# Substitutions in a minibinder against Acidianus Rpo8

The target was Rpo8, a subunit of the DNA-directed RNA polymerase of the archaeon Acidianus. Its binding site combined a largely hydrophobic surface of β-strands with neighbouring loops.

Target sequence: MQSNTTEFKEDGIVNSIEAGALRDLYIVKINTDNINISLDVTRQINIFNKDEKVTIIISRTRPNFTDNDFCGQGYIVTEKKSDHGYVTIISLYGLIVRIESQQSFINKYGFNIMDHVYFCAIKS

Starting minibinder, 86 residues: MTEENKKELQELKKELIKQRKEYIKKGKLSMEDDTLFSFSIEAVDQKPSEKLIKFIKKFISKVKKGKIEPYTVLMLKVELKEVLEQ

Folding the sequences together gives this model.
């Protein structure tokens, strides 16, 4: 029996798409009930639009997705306490996912630092 | 930034391009490595700073010493993002 079910799955809304630090880099801001996400994308791979509904999945196992979805894989690099909660960093081939949450993301959802994970935004 | 620092940064850019070419020639360039090289090279022209000089020197040193392991690449990418967002 496969038993490792430490999966984050919540519906979210693309709040904004902002210019990143370099030309052709953008930051997609996505909010769910429990976390706020800043996702780096290049113009070439940016499938997001402002106000779009997405389902956010963060999982050690590969989720189902289609060519219309965003899915990356990588590692949970670090988590640090901030003034307003916790910040968790995931690196997807060099594109950074920044997760802000009130409680430790890794503890609440059963992840560990340097876990290999998939980060997907499913558009349906 | 001083003119000396700007010149130093351009020399560092040239070294990054050289090291990236060596990785490509040897078939060693992973997507993770390529992103780190590419963003560092682009940053020289777009966001020059003394912090970027320090970062690129560190990165080149690790490349030349053969100390570019997966965790090191991930941490360097985090550091680069922090440097660029200052």

The binder met this site with two helices. Helix 2 ran from the target's Tyr93 loop to its Leu22–Arg23 loop. Helix 4 crossed the strands, reaching target Tyr75, Val77, Met114, Ile96 and Asp40.

All structures and outcomes here were computed, and none was measured in an experiment. Each candidate carried one or two binder substitutions and was compared with the parent, the best design up to that point.

## F39H/A43E

Both positions lay on helix 2, where Phe39 packed against target Leu22 and Leu25, and Ala43 grazed Leu22. Predicted binding was reduced, and the candidate had no reliable pose. Polar side chains probably suited this leucine patch poorly, although either substitution could have been responsible.

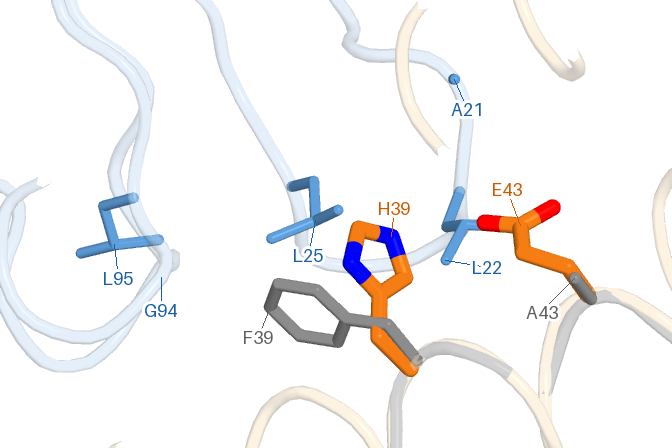
F39H/A43E laid onto the parent's pose near target Leu22 and Leu25, with old side chains gray, new ones orange and target residues blue. Throughout, dashed lines are the polar contacts of just the one model drawn; the discussion ignores those that don't recur across predictions.

## E42Q

Glu42, on helix 2, made only glancing contact with target Leu22. Replacing its carboxylate with an amide was predicted to be tolerated. Gln42 brushed both Leu22 and Arg23 of the target without engaging either firmly, and the parent was kept.

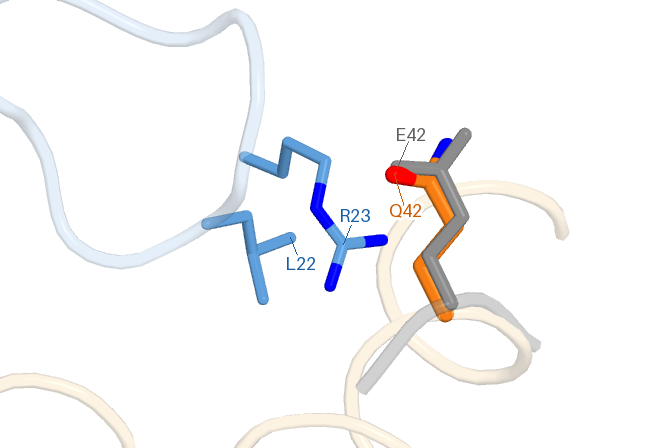
E42Q beside target Leu22 and Arg23.

## A43M

Ala43, at the edge of target Leu22, was now replaced alone. Methionine was predicted to be damaging, and no convincing complex emerged. Since a hydrophobic residue fared badly here, as had the pair containing glutamate, the position may simply have lacked room for a long side chain.

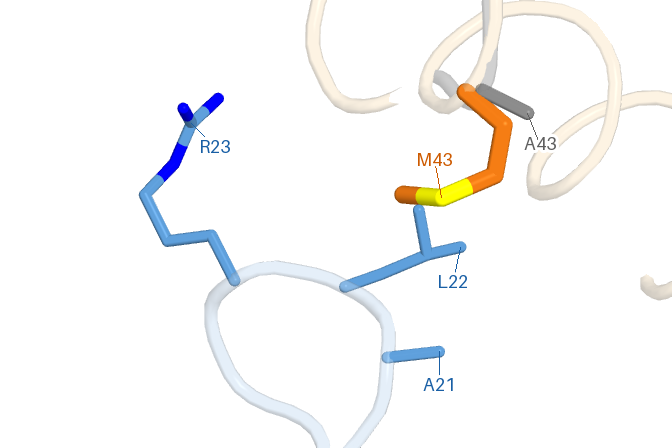
A43M superimposed on the parent's pose, with target Ala21, Leu22 and Arg23.

## E32M/F39L

Glu32, on helix 2, packed against target Tyr93 and hydrogen-bonded to its backbone, while Phe39 covered target Leu22 and Leu25. Predicted binding fell, leaving the pose uncertain. Methionine could not have made the same side-chain hydrogen bond and leucine offered less surface than phenylalanine, but the two effects could not be separated.

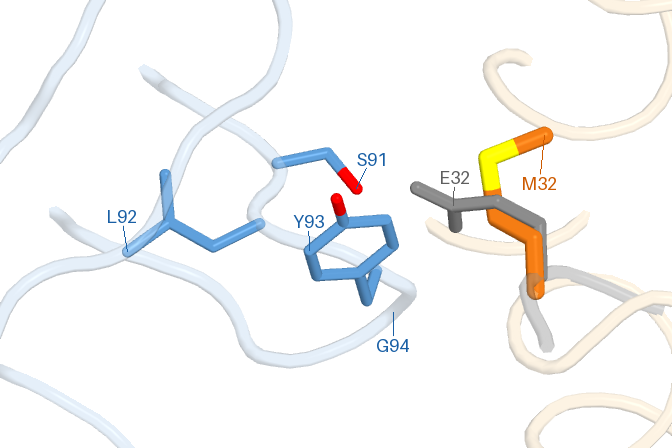
E32M placed on the parent's pose, near target Ser91 to Gly94.

## E32L/K81Q

This candidate altered Glu32, at target Tyr93, together with Lys81 on helix 4, which formed a salt bridge with target Asp40 and lay against Ile96. The pair was predicted to be damaging and could not be placed with confidence. Removing a polar anchor from each helix at once was a plausible cause.

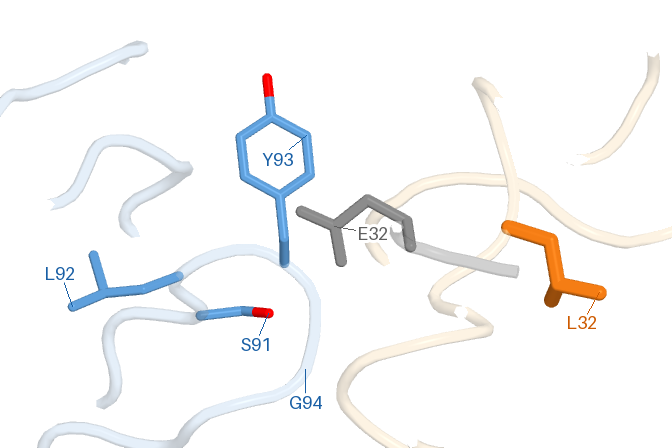
E32L beside the target segment from Ser91 to Gly94.

## P70L

Pro70, at the start of helix 4, had no consistent contact with the target. Leucine improved predicted binding greatly, and this candidate became the parent. Leu70 packed against target Tyr75 and Met114, which binder Leu74 already touched. The longer side chain apparently extended an existing hydrophobic cluster over surface that proline had left uncovered.

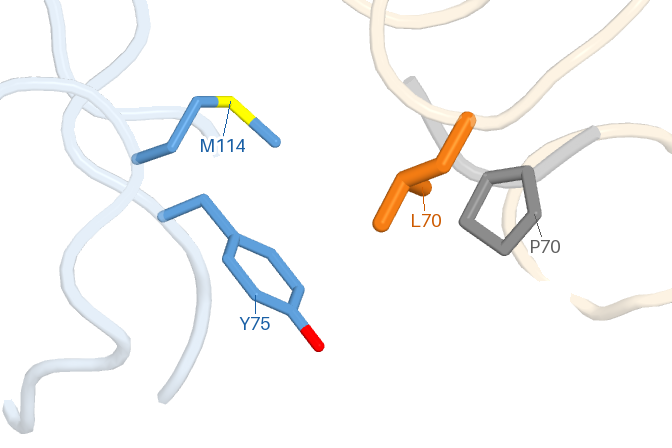
P70L with target Tyr75 and Met114.

## K77Y/L84A

On helix 4, Lys77 rested against target Gly94, and Leu84 against target Ala21 and Leu22. The combination was predicted to be severely damaging, with no dependable pose. Tyrosine may have crowded the target backbone at the glycine, alanine may have left a gap at the other loop, or both.

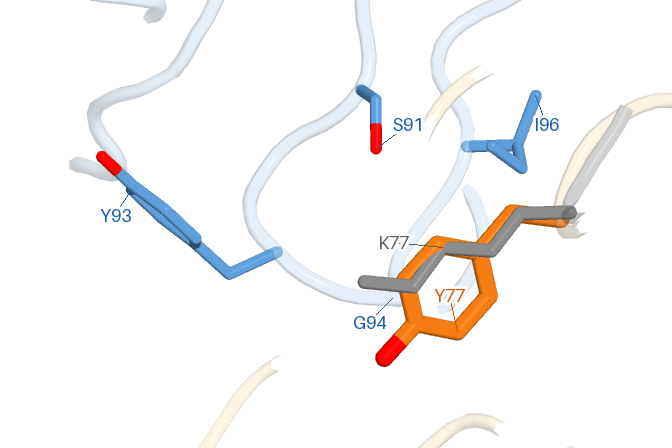
K77Y near target Ser91, Tyr93, Gly94 and Ile96.

## I68D/M75E

Ile68 sat in a binder loop without steady target contact, and Met75, on helix 4, packed against target Val77. Predicted binding was reduced. Asp68 stayed clear of the target, and Glu75 only skimmed the valine. Trading hydrophobic packing for a carboxylate was the likelier cost, though an effect of Asp68 on the binder's fold remained possible.

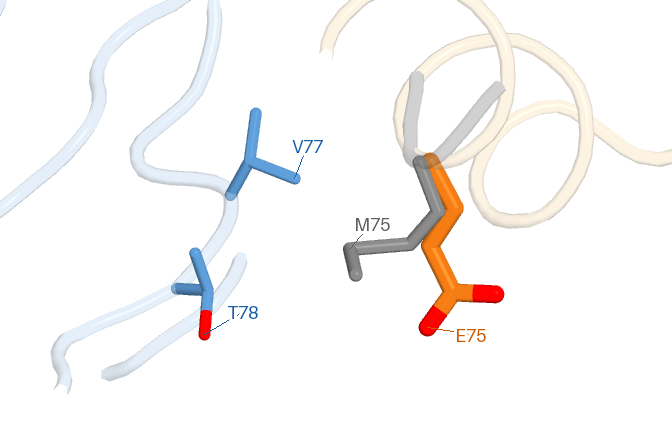
M75E opposite target Val77 and Thr78.

## L84F

Leu84, against target Ala21 and Leu22, was exchanged on its own for phenylalanine. Predicted binding dropped sharply, and the model no longer settled on a pose. Hydrophobicity alone was evidently insufficient, and the larger, rigid ring probably fitted this loop less well than branched leucine.

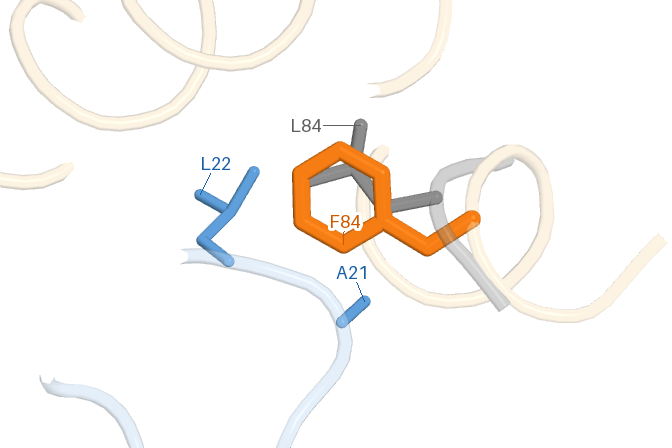
L84F beside target Ala21 and Leu22.

## M75F

Binder Met75 lay on target Val77. An aromatic ring here was predicted to be damaging. Phe75 still packed against the valine and also reached target Thr78, so the contacts did not explain the loss. Methionine's flexibility may have allowed a better fit.

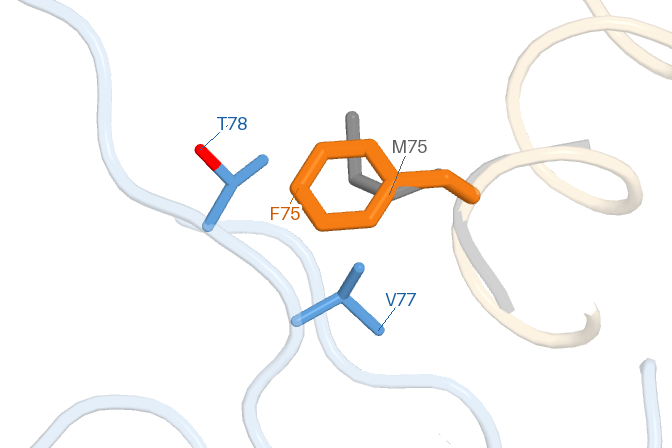
M75F with target Val77 and Thr78.

## L70G/L84M

These substitutions fell at opposite ends of helix 4, where Leu70 covered target Tyr75 and Met114, and Leu84 met target Ala21 and Leu22. Predicted binding was much reduced, and the pose was unresolved. Glycine removed a side chain already predicted to be valuable and may have loosened the helix, so methionine at 84 could not be judged separately.

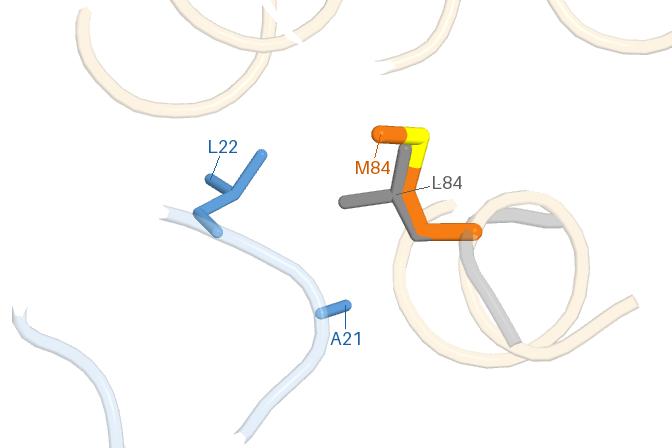
L84M overlaid on the parent's pose, next to target Ala21 and Leu22.

## E42Q with Leu70 present

Glu42, still just touching target Leu22, was again changed to glutamine. This time the substitution was predicted to be advantageous, and it was carried forward. Gln42 made the same light contacts with target Leu22 and Arg23 as before, which left the difference unexplained. The benefit may have depended on the background or reflected variation between predictions.

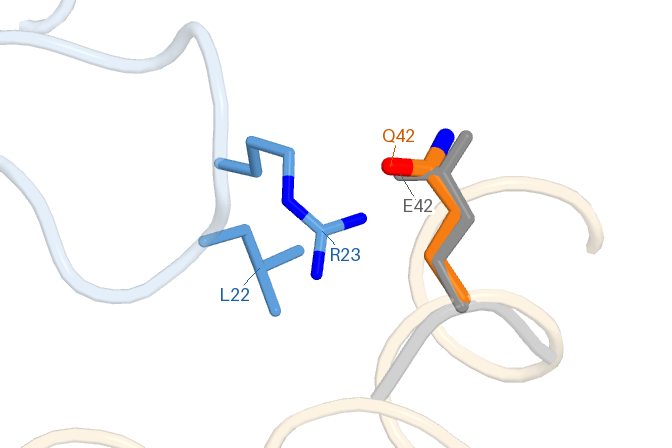
E42Q in the Leu70 background, near target Leu22 and Arg23.

## Q46H

Gln46, at the end of helix 2, packed against target Leu22 and Arg23 and hydrogen-bonded to the Arg23 backbone. Histidine was predicted to be highly damaging, and no trustworthy pose was found. The shorter, stiffer imidazole probably could not reproduce both the reach and the hydrogen-bond geometry of glutamine.

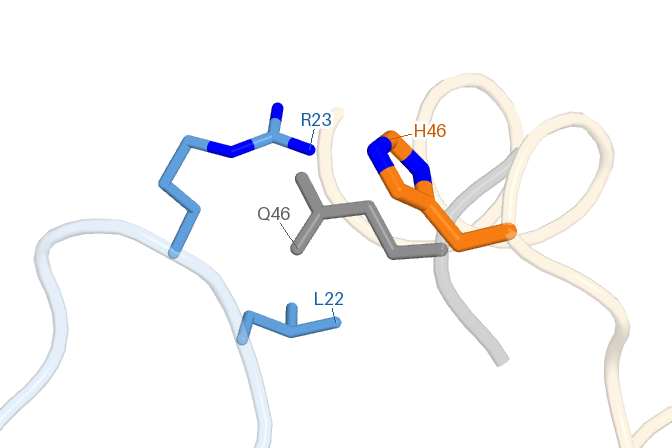
Q46H laid onto the parent's pose at target Leu22 and Arg23.

## K67E/K77N

Lys67 occupied a binder loop with no regular target contact, whereas Lys77 leaned on target Gly94. Predicted binding improved, and both substitutions passed into the parent. Glu67 remained away from the target and Asn77 kept the glycine contact, while a salt bridge between binder Glu82 and target Lys80 disappeared. The contacts did not account for the gain. A compact residue beside the glycine or the lower positive charge might have helped, but neither substitution was tested alone.

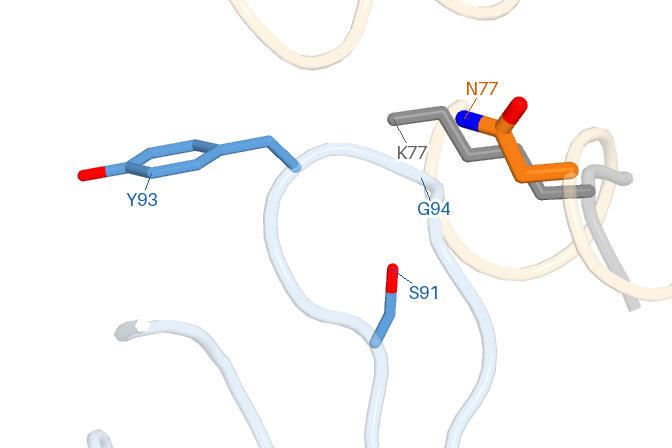
K77N near target Ser91, Tyr93 and Gly94.

## K81R

Binder Lys81 paired with target Asp40 and packed on Ile96. With arginine, predicted binding was unchanged, and the parent stood. Arg81 preserved both interactions but came close to the like charge of target Arg98. Elsewhere, binder Glu85 gained a salt bridge to Arg98, and binder Lys47 lost its contact with target Ala21. These changes may have roughly cancelled.

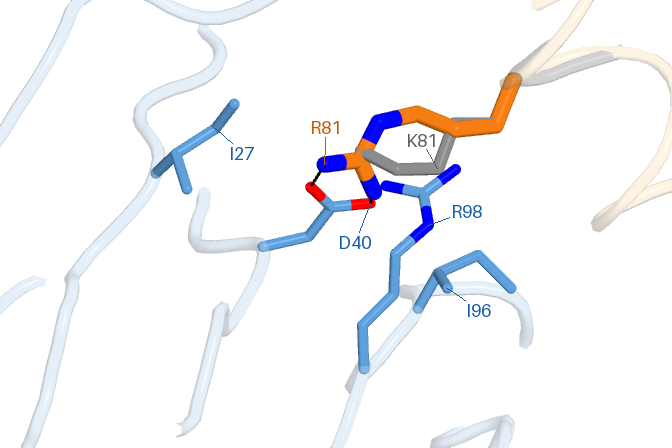
K81R among target Ile27, Asp40, Ile96 and Arg98.

## F39L/V78Y

In this parent, Phe39 packed against target Leu22, Leu25 and Leu95, while Val78, on helix 4, lightly touched target Val77, Ile89 and Ile96. The pair was predicted to be tolerated but was not adopted. Leu39 retained only the Leu22 contact. Tyr78 packed against target Thr78 and Ile89 and hydrogen-bonded to Lys80, possibly making up for what was lost at position 39.

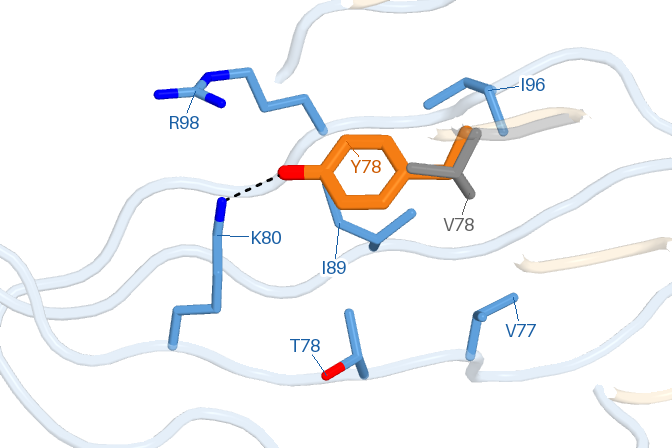
V78Y with target Val77, Thr78, Lys80 and Ile89.

## M75F with Gln42, Glu67 and Asn77 present

Binder Met75, still packed on target Val77, was again replaced by phenylalanine. The predicted loss of binding was large. Phe75 stayed on the valine without reaching target Thr78, and binder Lys47 lost its contact with target Ala21. That distant change suggested that the ring had shifted the binder's seating, though the contacts hardly explained so large a penalty.

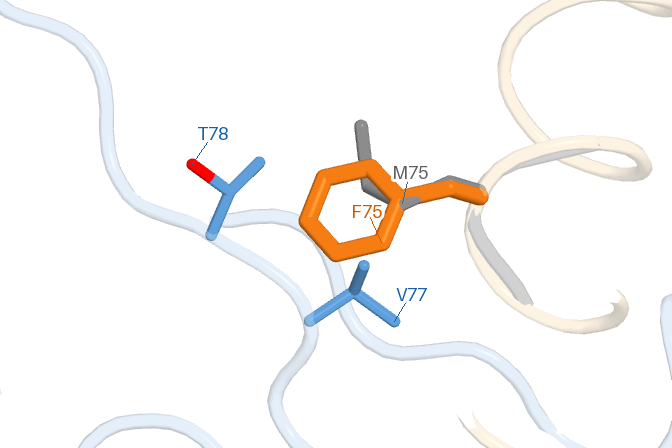
M75F in this parent, opposite target Val77 and Thr78.

## K47D

Lys47, in the loop after helix 2, packed against target Ala21. Aspartate reduced predicted binding and made no lasting target contact. Lysine's aliphatic stem had probably supplied packing that the short carboxylate could not, although the charge reversal may also have mattered.

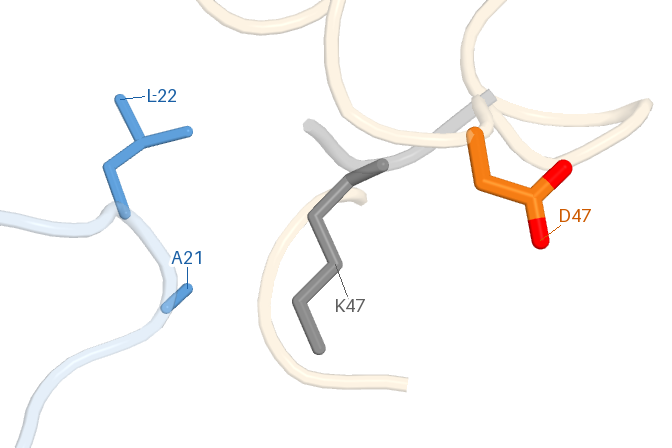
K47D beside target Ala21 and Leu22.

## The final design

The best design combined E42Q, K67E, P70L and K77N. Its interface was modelled with confidence, and its predicted binding was far better than that of the start, with P70L providing the largest step.

Final sequence: MTEENKKELQELKKELIKQRKEYIKKGKLSMEDDTLFSFSIQAVDQKPSEKLIKFIKKFISKVKKGEIELYTVLMLNVELKEVLEQ

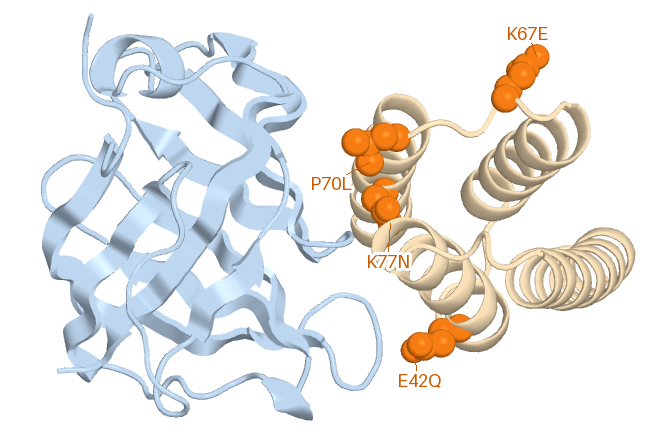
The final complex, with the target pale blue, the binder pale orange and the side chains that differ from the start shown as orange spheres.

## What this target wants from a binder

The predictions favored hydrophobic coverage of the target's Tyr75, Val77 and Met114, supplied by binder Leu70, Tyr71, Leu74 and Met75. Leucine at 70 was the clearest gain, and flexible methionine at 75 was preferred to phenylalanine.

Around the target's Ala21–Arg23 loop, they favored close fit from the binder: leucine at 84, small alanine at 43, a long lysine at 47 and glutamine at 46 for its backbone hydrogen bond. Phe39 covered the adjoining target leucines, and leucine in its place was tolerated only alongside V78Y. Glutamine at 42 helped in one of two backgrounds.

Binder Met31, Glu32 and Thr35 held the target's Tyr93 loop, and both pairs that made position 32 hydrophobic fared worse. Asn77 suited target Gly94, at least together with Glu67. Opposite target Asp40, either lysine or arginine served at binder position 81.

The predictions argued against phenylalanine at binder positions 75 and 84, bulk at 43, histidine at 46 and aspartate at 47. Less certainly, since the evidence came from paired substitutions, they also disfavored carboxylates facing the target's hydrophobic patches.